User: The target is holo-[acyl-carrier-protein] synthase from Aquifex aeolicus. Its site is largely helical, mixing aromatic and charged side chains.

Target sequence: MIGVDIVKNERIKDALERFGDKFLDRIYTKRELEYCYAHCDFLPCLAARWAGKEAVLKAFYTEFKIFLRFKEIEILGNRGRPPTVVINREGVEEILKNYEVIVSLSHERDYSVAVAYIKKKS

Starting nanobody: EVQLVESGGGLVQPGRSLTLSCAASGFRVDLYTFGWYRQAPGKQRELVAAINILSTLYADSVKGRFTISRDNAKNSIYLQMNSLRPEDTALYYCAADNEDPSDQDYWGQGTQVTVSS

Modelled complex:
């Protein structure tokens, strides 16, 4: 199953300006925030993870009819490698034994895009 | 204290429209993720529609017929249901995600929608 999402980085900036830390605390994990704010270009990093979480959420719902929360989807950056997706949800352990959730992120100054791919393990 | 109160359910003929309302207290409807769920007799509860800060999601069975929206001034979430079918008959619930993912979501008590031919 494939999910895709594109978000204008300015929409993330607007949410930050309107809600401050409440927005960050509801959407991102501590590890995601630590990674993004360690970079001078943190806004595209946050927007890319938003897009990643949306893409995973859509793909996971389409495949399994399970609606994940944003904080249950953790997208961990690895330097020079694709990011790692961790799903922290009670009751999906059997799914995660049999399926791999893969994400690819990209961004530019104005937009971030993510593709999620749910693949049966062999 | 947090509370979700659904209203607007009723008995309607197929093809008609109905608007459900969810009045929220103790939450900001423009910050939390809200969902409309439904449960028909003998069936599992299912997601109908969800709304977060930036986007919406719909179940395939309702796409093009139902619209989720929010009104920040009234702190309320709505479900506009058009072209109703007998298969839409269910108890409809409003839910908000908890700030702590290890805690249960917040749920309303539900409002009954019956589509009778």
């Amino acid at each position: 199953m494939i999910g895709v999402d594109i978000v204008k980085n300015e929409r993330i900036k607007d949410a930050l300006e309107r809600f401050g830390d409440k927005f960050l605390d509801r959407i991102y994990t501590k590890r995601e925030l630590e990674y993004c704010y360690a970079h001078c270009d943190f806004l595209p990093c946050l927007a890319a993870r938003w897009a990643g979480k949306e893409a995973v959420l859509k793909a996971f719902y389409t495949e399994f009819k399970i609606f994940l929360r944003f904080k249950e989807i953790e997208i961990l950056g690895n330097r020079g490698r694709p990011p790692t997706v961790v799903i922290n949800r009670e009751g999906v352990e059997e799914i995660l034994k049999n399926y791999e959730v893969i994400v690819s992120l990209s961004h530019e100054r104005d937009y971030s895009v993510a593709v999620a791919y749910i693949k049966k393990k062999s | 204290e947090v509370q979700l109160v659904e209203s607007g359910g009723g008995l309607v003929q197929p093809g008609r429209s109905l608007t459900l309302s969810c009045a929220a207290s103790g939450f900001r409807v423009d910050l939390y993720t809200f969902g409309w769920y439904r449960q028909a007799p003998g069936k599992q509860r299912e997601l109908v529609a969800a709304i977060n800060i930036l986007s919406t999601l719909y179940a395939d069975s309702v796409k093009g017929r139902f619209t989720i929206s929010r009104d920040n001034a009234k702190n309320s979430i709505y479900l506009q249901m058009n072209s109703l079918r007998p298969e839409d008959t269910a108890l409809y619930y409003c839910a908000a995600d908890n700030e702590d993912p290890s805690d249960q979501d917040y749920w309303g008590q539900g409002t009954q929608v019956t589509v009778s031919s």

How do they meet?

Model: Every structure and binding effect described here is computed, not measured. The binder's CDR1 lies against target Arg18, Phe19 and Arg26, CDR2 against target Trp50, Glu54 and Phe67, and CDR3 mainly against target Arg69. Numbering is sequential along each chain, not by an antibody scheme.

User: Take the best design so far as the parent sequence, and residues as the binder's unless marked as the target's. What do Pro101 to Val, Asp103 to Glu and Asp105 to Asn do?

Model: Pro101 and Asp103 make backbone hydrogen bonds with target Arg69, and Asp105 forms a salt bridge to it. Predicted binding is slightly weaker. Glu103 keeps its bond, but Val101 and Asn105 only graze the arginine, which may outweigh new salt bridges elsewhere.

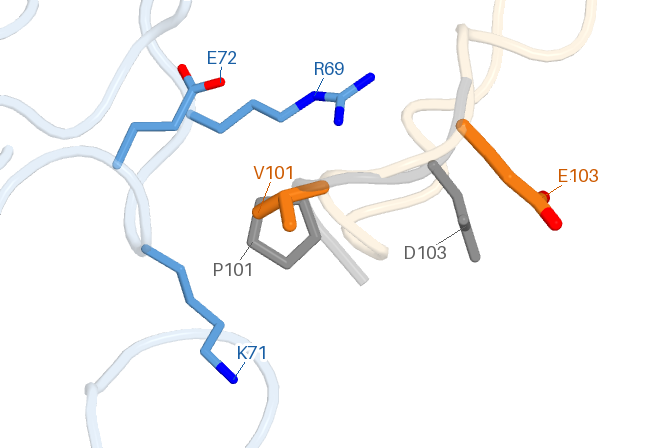
Pro101 to Val and Asp103 to Glu, old side chains gray and new orange, with target Arg69, Lys71 and Glu72 in blue. In every panel, a dashed line is a polar contact in that particular model; the text goes by what most predictions agree on, which may be fewer bonds.

User: What about Asp30 to Met, Leu57 to Ile and Ala59 to Lys?

Model: Asp30 pairs with target Arg18, while binder Leu57 rests on target Tyr61 and Phe67, and Ala59 brushes that tyrosine. The mutations are predicted to impair binding greatly. Met30 touches the arginine without a salt bridge, Ile57 makes only faint contact, and Lys59 finds no steady partner. Lost charge pairing and aromatic packing may both contribute.

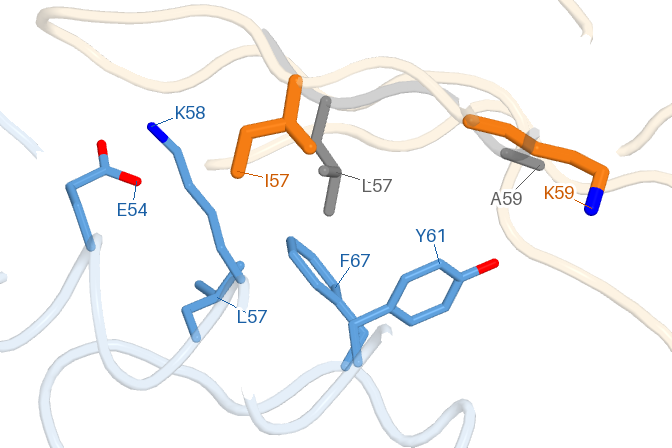
Binder Leu57 to Ile and Ala59 to Lys, with target Tyr61 and Phe67.

User: And Asn52 to Leu with Leu54 to Ile?

Model: Both original residues touch target Trp50. Asn52 also hydrogen-bonds to target Glu54, and Leu54 makes a backbone bond with target Arg11. Predicted binding is weaker, and the pose shifts. Both replacements find packing partners, but Leu52 cannot supply the side-chain hydrogen bond, one possible cause.

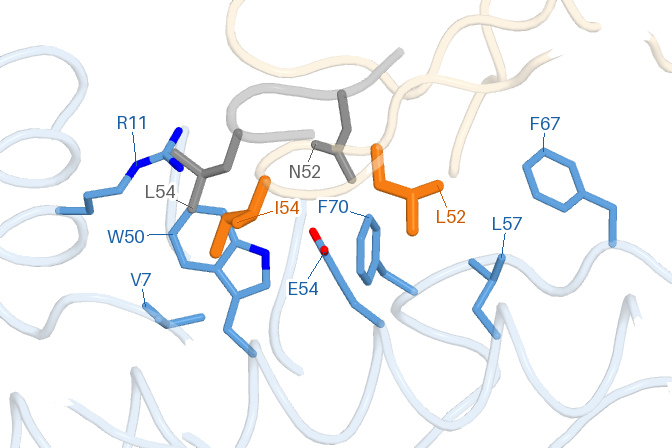
Leu54 to Ile and Asn52 to Leu, with target Arg11, Trp50 and Glu54.

User: How do Leu31 to Thr and Leu54 to Arg fare?

Model: Leu31 lies against target Phe19, Lys22 and Arg26, and Leu54 against target Arg11 and Trp50. Predicted binding is far weaker. The mutant cannot be placed reliably, so its contacts are unknown, though a positive charge beside target Arg11 is plausibly unfavorable.

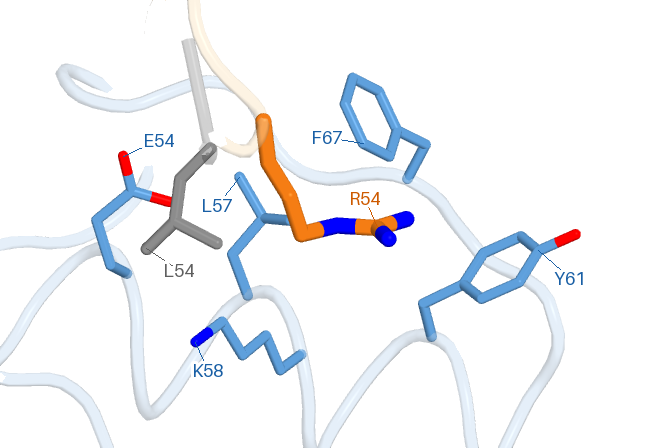
Leu54 to Arg, with the old binder overlaid on the new pose near target Glu54, Tyr61 and Phe67.

User: What about Pro101 to Val with Asp103 to Lys?

Model: Both positions make backbone bonds with target Arg69, and the proline also leans on it. The pair is predicted to improve binding and enters the parent sequence. Both bonds persist, and Val101 reaches target Lys71. That packing may help, but neither mutation is tested alone.

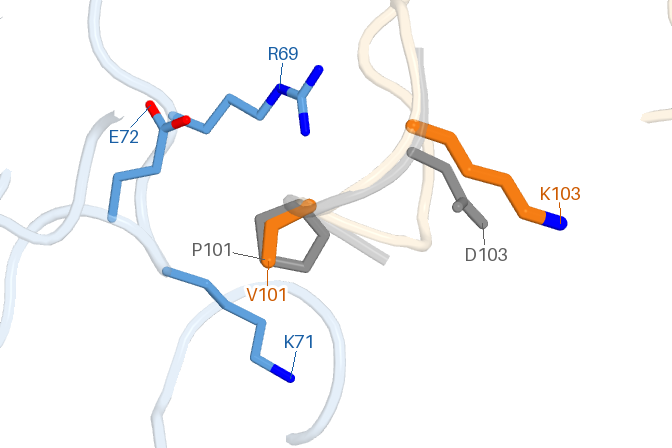
Pro101 to Val and Asp103 to Lys, with target Arg69, Lys71 and Glu72.

User: And Leu54 to Ala?

Model: Leu54 sits against target Arg11 and Trp50. Shortening it is predicted to impair binding severely. Ala54 retains only the tryptophan contact, suggesting that this spot needs more nonpolar bulk than a methyl group offers.

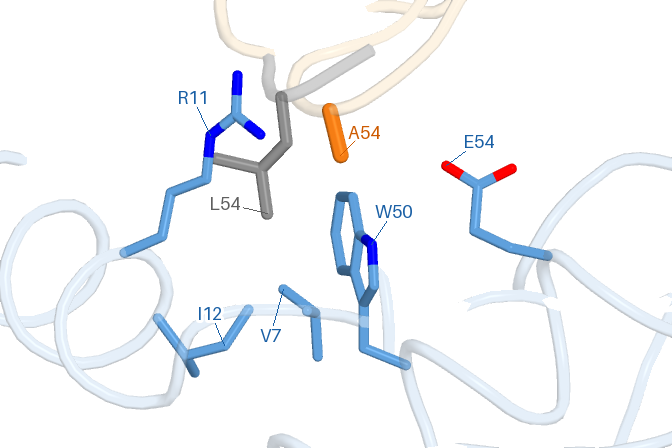
Leu54 to Ala, with target Val7, Arg11, Ile12 and Trp50.

User: What happens with Leu31 to Tyr, Val101 to Ser and Asp105 to Phe?

Model: Leu31 touches target Phe19, Lys22 and Arg26, Val101 meets target Arg69 and Lys71, and Asp105 pairs with target Arg69. This mutant has weaker predicted binding. Tyr31 adds hydrogen bonds and reaches target Phe23, but Ser101 loses steady contact and Phe105 cannot form the salt bridge. The CDR3 losses may outweigh the CDR1 gains.

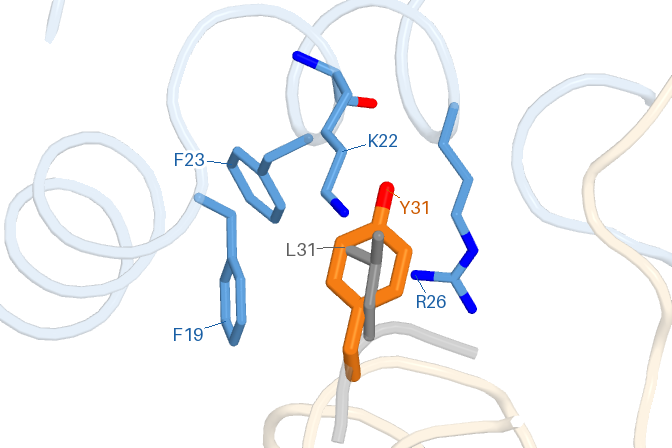
Leu31 to Tyr, with target Phe19, Lys22, Phe23 and Arg26.

User: What does Asp105 to Gly do?

Model: Asp105 offers its negative charge to target Arg69. The mutation is predicted to impair binding. Gly105 hardly reaches the arginine, and the salt bridge from Asp97 to target Arg26 also disappears. A polar side chain able to engage target Arg69 seems useful here.

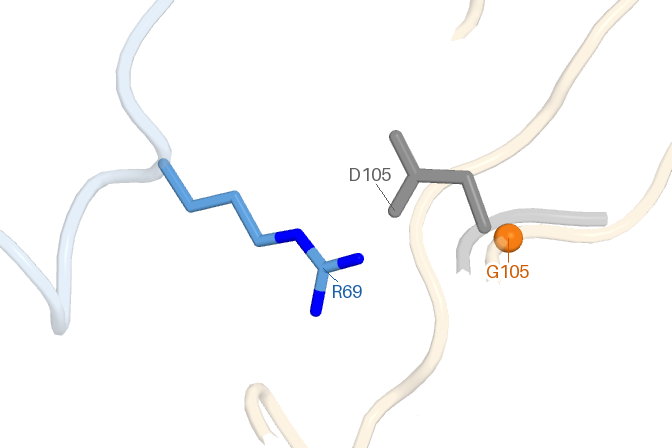
Asp105 to Gly, with target Arg69.

User: How about Tyr32 to His, Leu54 to Phe and Glu99 to Pro?

Model: Tyr32 rests on target Arg26, which Glu99 only skims, and Leu54 contacts target Arg11 and Trp50. Predicted binding is about the same, so the parent sequence stays. His32 hydrogen-bonds to target Arg26, Pro99 lies against it, and Phe54 extends to target Val7 and Ile12. Losses elsewhere, including Ile53 against target Phe23, may offset these gains.

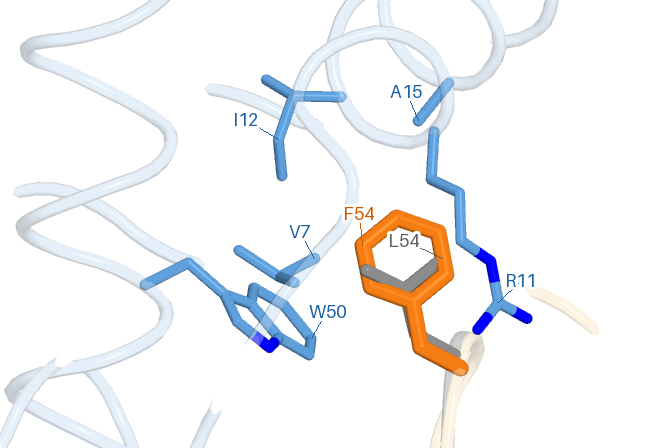
Leu54 to Phe, with target Val7, Arg11, Ile12 and Trp50.

User: And Arg28 to Tyr, Leu54 to Tyr and Asp100 to Trp?

Model: Arg28 touches target Phe19 near the like-charged target Arg18, Leu54 meets target Arg11 and Trp50, and Asp100 now just brushes target Arg69. Predicted binding is much weaker. No dependable pose emerges to explain why. A hydroxyl at position 54 might suit its nonpolar surroundings poorly, but any of the mutations could be responsible.

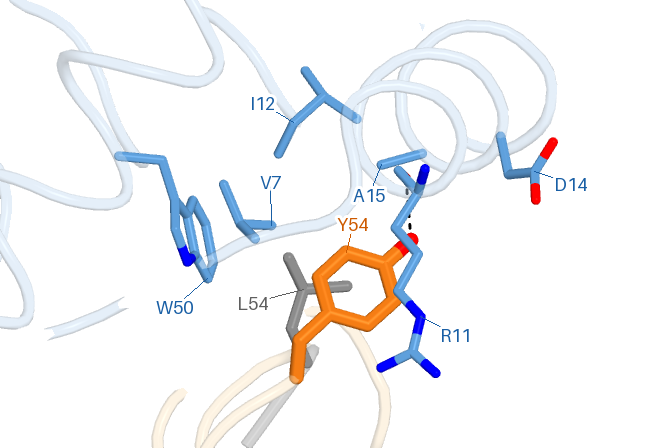
Leu54 to Tyr, with target Arg11, Ile12, Asp14 and Trp50.

User: What about Leu54 to Phe alone?

Model: The leucine lies against target Arg11 and Trp50. Predicted binding is stronger, and Phe54 joins the parent sequence. The ring keeps both neighbors and adds target Val7 and Ile12, probably filling this hydrophobic patch more fully. By inference, His32 and Pro99 together mask that benefit in the earlier mutant.

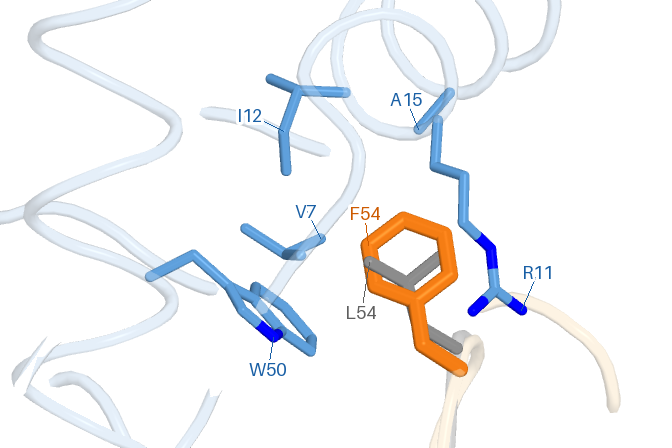
Leu54 to Phe, with target Val7, Arg11, Ile12, Ala15 and Trp50.

User: What follows from Tyr32 to Asn, Ile53 to Trp and Asn98 to Asp?

Model: Tyr32 leans on target Arg26, Ile53 now touches target Phe19 and Trp50, and Asn98 grazes target Arg26 and Arg69. The set is predicted to impair binding greatly. Yet Asn32 and Asp98 both bond to target Arg26, and Trp53 adds target Phe23 and Ile27. These contacts do not explain the drop, though Leu31 loses packing, perhaps crowded by the bulky indole.

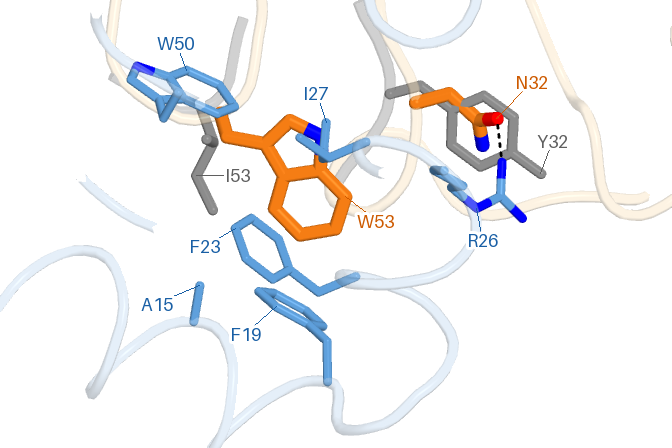
Ile53 to Trp and Tyr32 to Asn, with target Phe19, Phe23, Arg26 and Trp50.

User: And Asn52 to Asp?

Model: Asn52 touches target Trp50 and hydrogen-bonds to target Glu54. Predicted binding becomes far weaker. Asp52 still meets the tryptophan but puts a negative charge beside the glutamate. Since the shape hardly changes, trading a hydrogen-bond donor for repulsion is the likely cause.

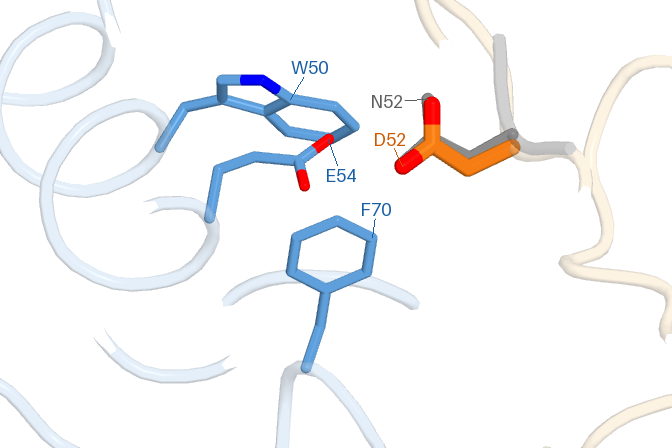
Asn52 to Asp, with target Trp50, Glu54 and Phe70.

User: How do Tyr32 to Asn and Glu99 to Pro fare?

Model: Both original residues engage target Arg26, Tyr32 through packing and Glu99 now through a salt bridge. The pair is predicted to impair binding. Asn32 hydrogen-bonds to the arginine and Pro99 rests against it, apparently too little to replace the ring and the charge.

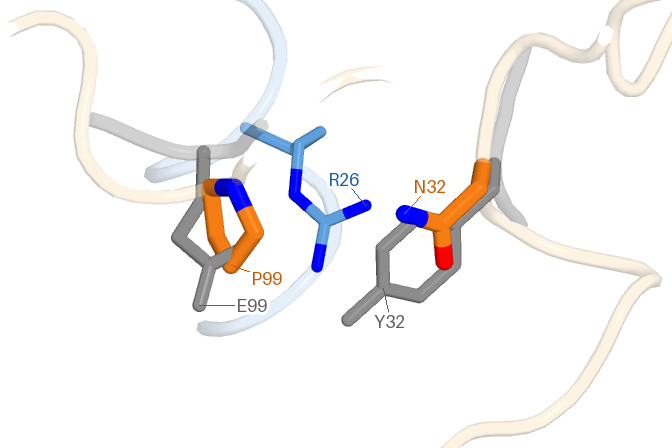
Glu99 to Pro and Tyr32 to Asn, with target Arg26.

User: What does Phe54 to Asp do?

Model: Phe54 nestles among target Val7, Arg11, Ile12 and Trp50. With aspartate, predicted binding is much weaker, and the binder's placement is too uncertain to assign contacts. Burying a small charged group in this patch is probably costly, despite the nearby arginine.

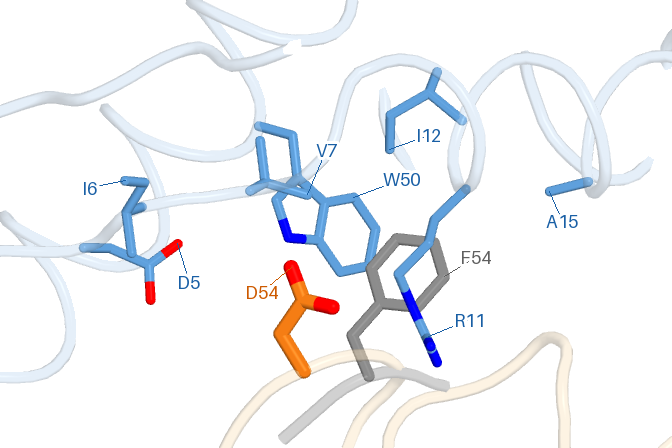
Phe54 to Asp, with target Asp5, Val7, Arg11, Ile12 and Trp50.

User: What about Tyr32 to Asp, Asn52 to Phe and Val101 to Gln?

Model: Tyr32 contacts target Arg26, Asn52 bonds to target Glu54, and Val101 meets target Arg69, Lys71 and Glu72. Together the mutations are predicted to impair binding. Asp32 gains a salt bridge and Phe52 broad hydrophobic contact, but position 52 loses its hydrogen bond and Gln101 keeps only the lysine. Those losses may count for more.

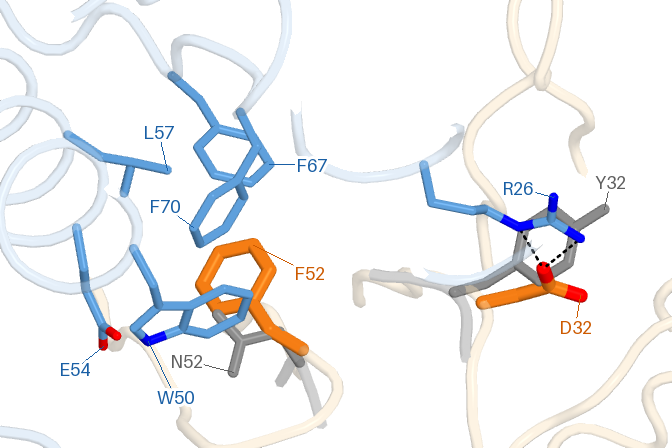
Asn52 to Phe and Tyr32 to Asp, with target Arg26, Trp50, Glu54 and Phe67.

User: And Val29 to Ile, Ile53 to Leu and Asp105 to Asn?

Model: Val29 has no lasting target contact, Ile53 touches target Phe19 and Trp50, and Asp105 pairs with target Arg69. Predicted binding is stronger, making this mutant the parent sequence. Ile29 stays off the interface, Leu53 settles on target Phe23, and Asn105 hydrogen-bonds to the arginine. The credit cannot be divided, but a charge at position 105 appears dispensable here.

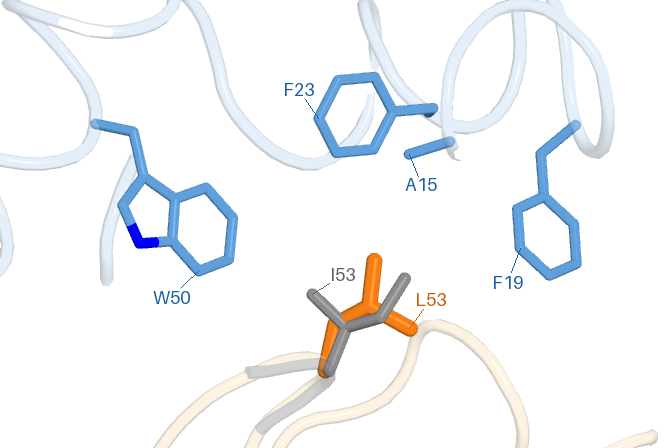
Ile53 to Leu, with target Phe19, Phe23 and Trp50.

User: How about Arg28 to Thr, Leu53 to Ile and Glu99 to Pro?

Model: Arg28 now lacks a steady partner, Leu53 touches target Phe23, and Glu99 only skims target Arg26. Predicted binding is essentially unchanged, and the parent sequence stays. Thr28 also makes no steady contact, Ile53 returns to target Phe19 and Trp50, and Pro99 meets the arginine, apparently an even trade.

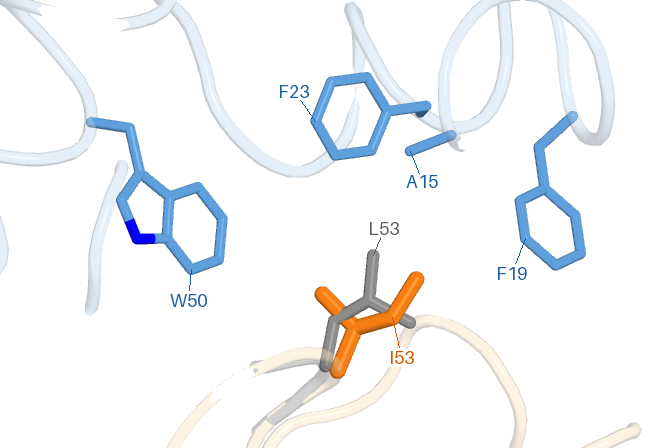
Leu53 to Ile, with target Phe19, Phe23 and Trp50.

User: And just Leu53 to Ile with Glu99 to Pro?

Model: Again Leu53 starts against target Phe23, with Glu99 at the edge of target Arg26. Predicted binding holds about level, so neither mutation is kept. Ile53 and Pro99 find the same partners as in the previous mutant, and the matching outcome suggests that Arg28 to Thr matters little.

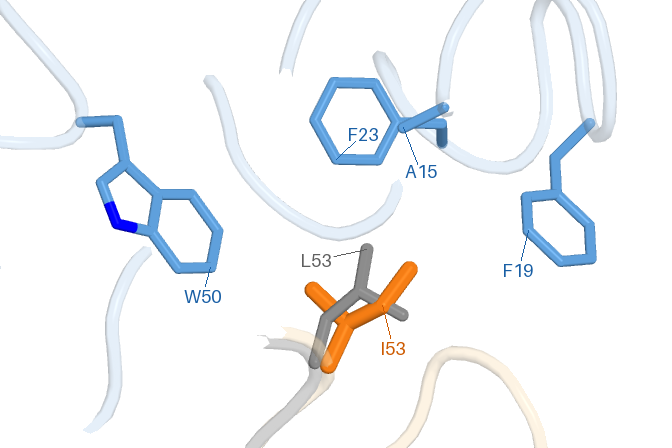
Leu53 to Ile, with target Ala15, Phe19, Phe23 and Trp50.

User: Which design is best overall?

Model: It carries Val29 to Ile, Ile53 to Leu, Leu54 to Phe, Pro101 to Val, Asp103 to Lys and Asp105 to Asn. Its predicted binding is far stronger than the starting nanobody's, and its interface is modelled with confidence.

Final sequence: EVQLVESGGGLVQPGRSLTLSCAASGFRIDLYTFGWYRQAPGKQRELVAAINLFSTLYADSVKGRFTISRDNAKNSIYLQMNSLRPEDTALYYCAADNEDVSKQNYWGQGTQVTVSS

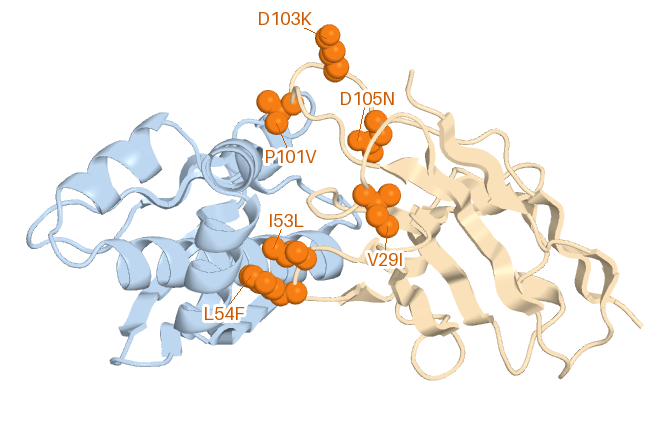
The final complex, target pale blue and binder pale orange, with side chains that differ from the start as orange spheres.

User: What does this target want from a binder?

Model: The predictions are clearest in CDR2. They favor a large nonpolar side chain at position 54, with Phe the best tried, against target Arg11, Ile12 and Trp50. At position 52 they favor the neutral donor Asn, which joins Ser55 in bonding to target Glu54. Leu or Ile suits position 53, beside the target's aromatic rings.

In CDR3 they favor backbone bonds to target Arg69, Val101 together with Lys103, and a polar partner for that arginine at position 105, either Asp or Asn. The best design also keeps Asp30 by target Arg18, Leu31 on target Phe19 and Phe23, Tyr32 on target Arg26, and binder Leu47 and Leu57 on target Tyr61 and Phe67, though none of these is tested alone.

The predictions disfavor a small or charged residue at position 54, an acid at 52 and glycine at 105. Less certainly, because other mutations accompany them, they disfavor Tyr at 54, Trp at 53, hydrophobic residues at 52 and small polar ones at 32, even where new contacts appear.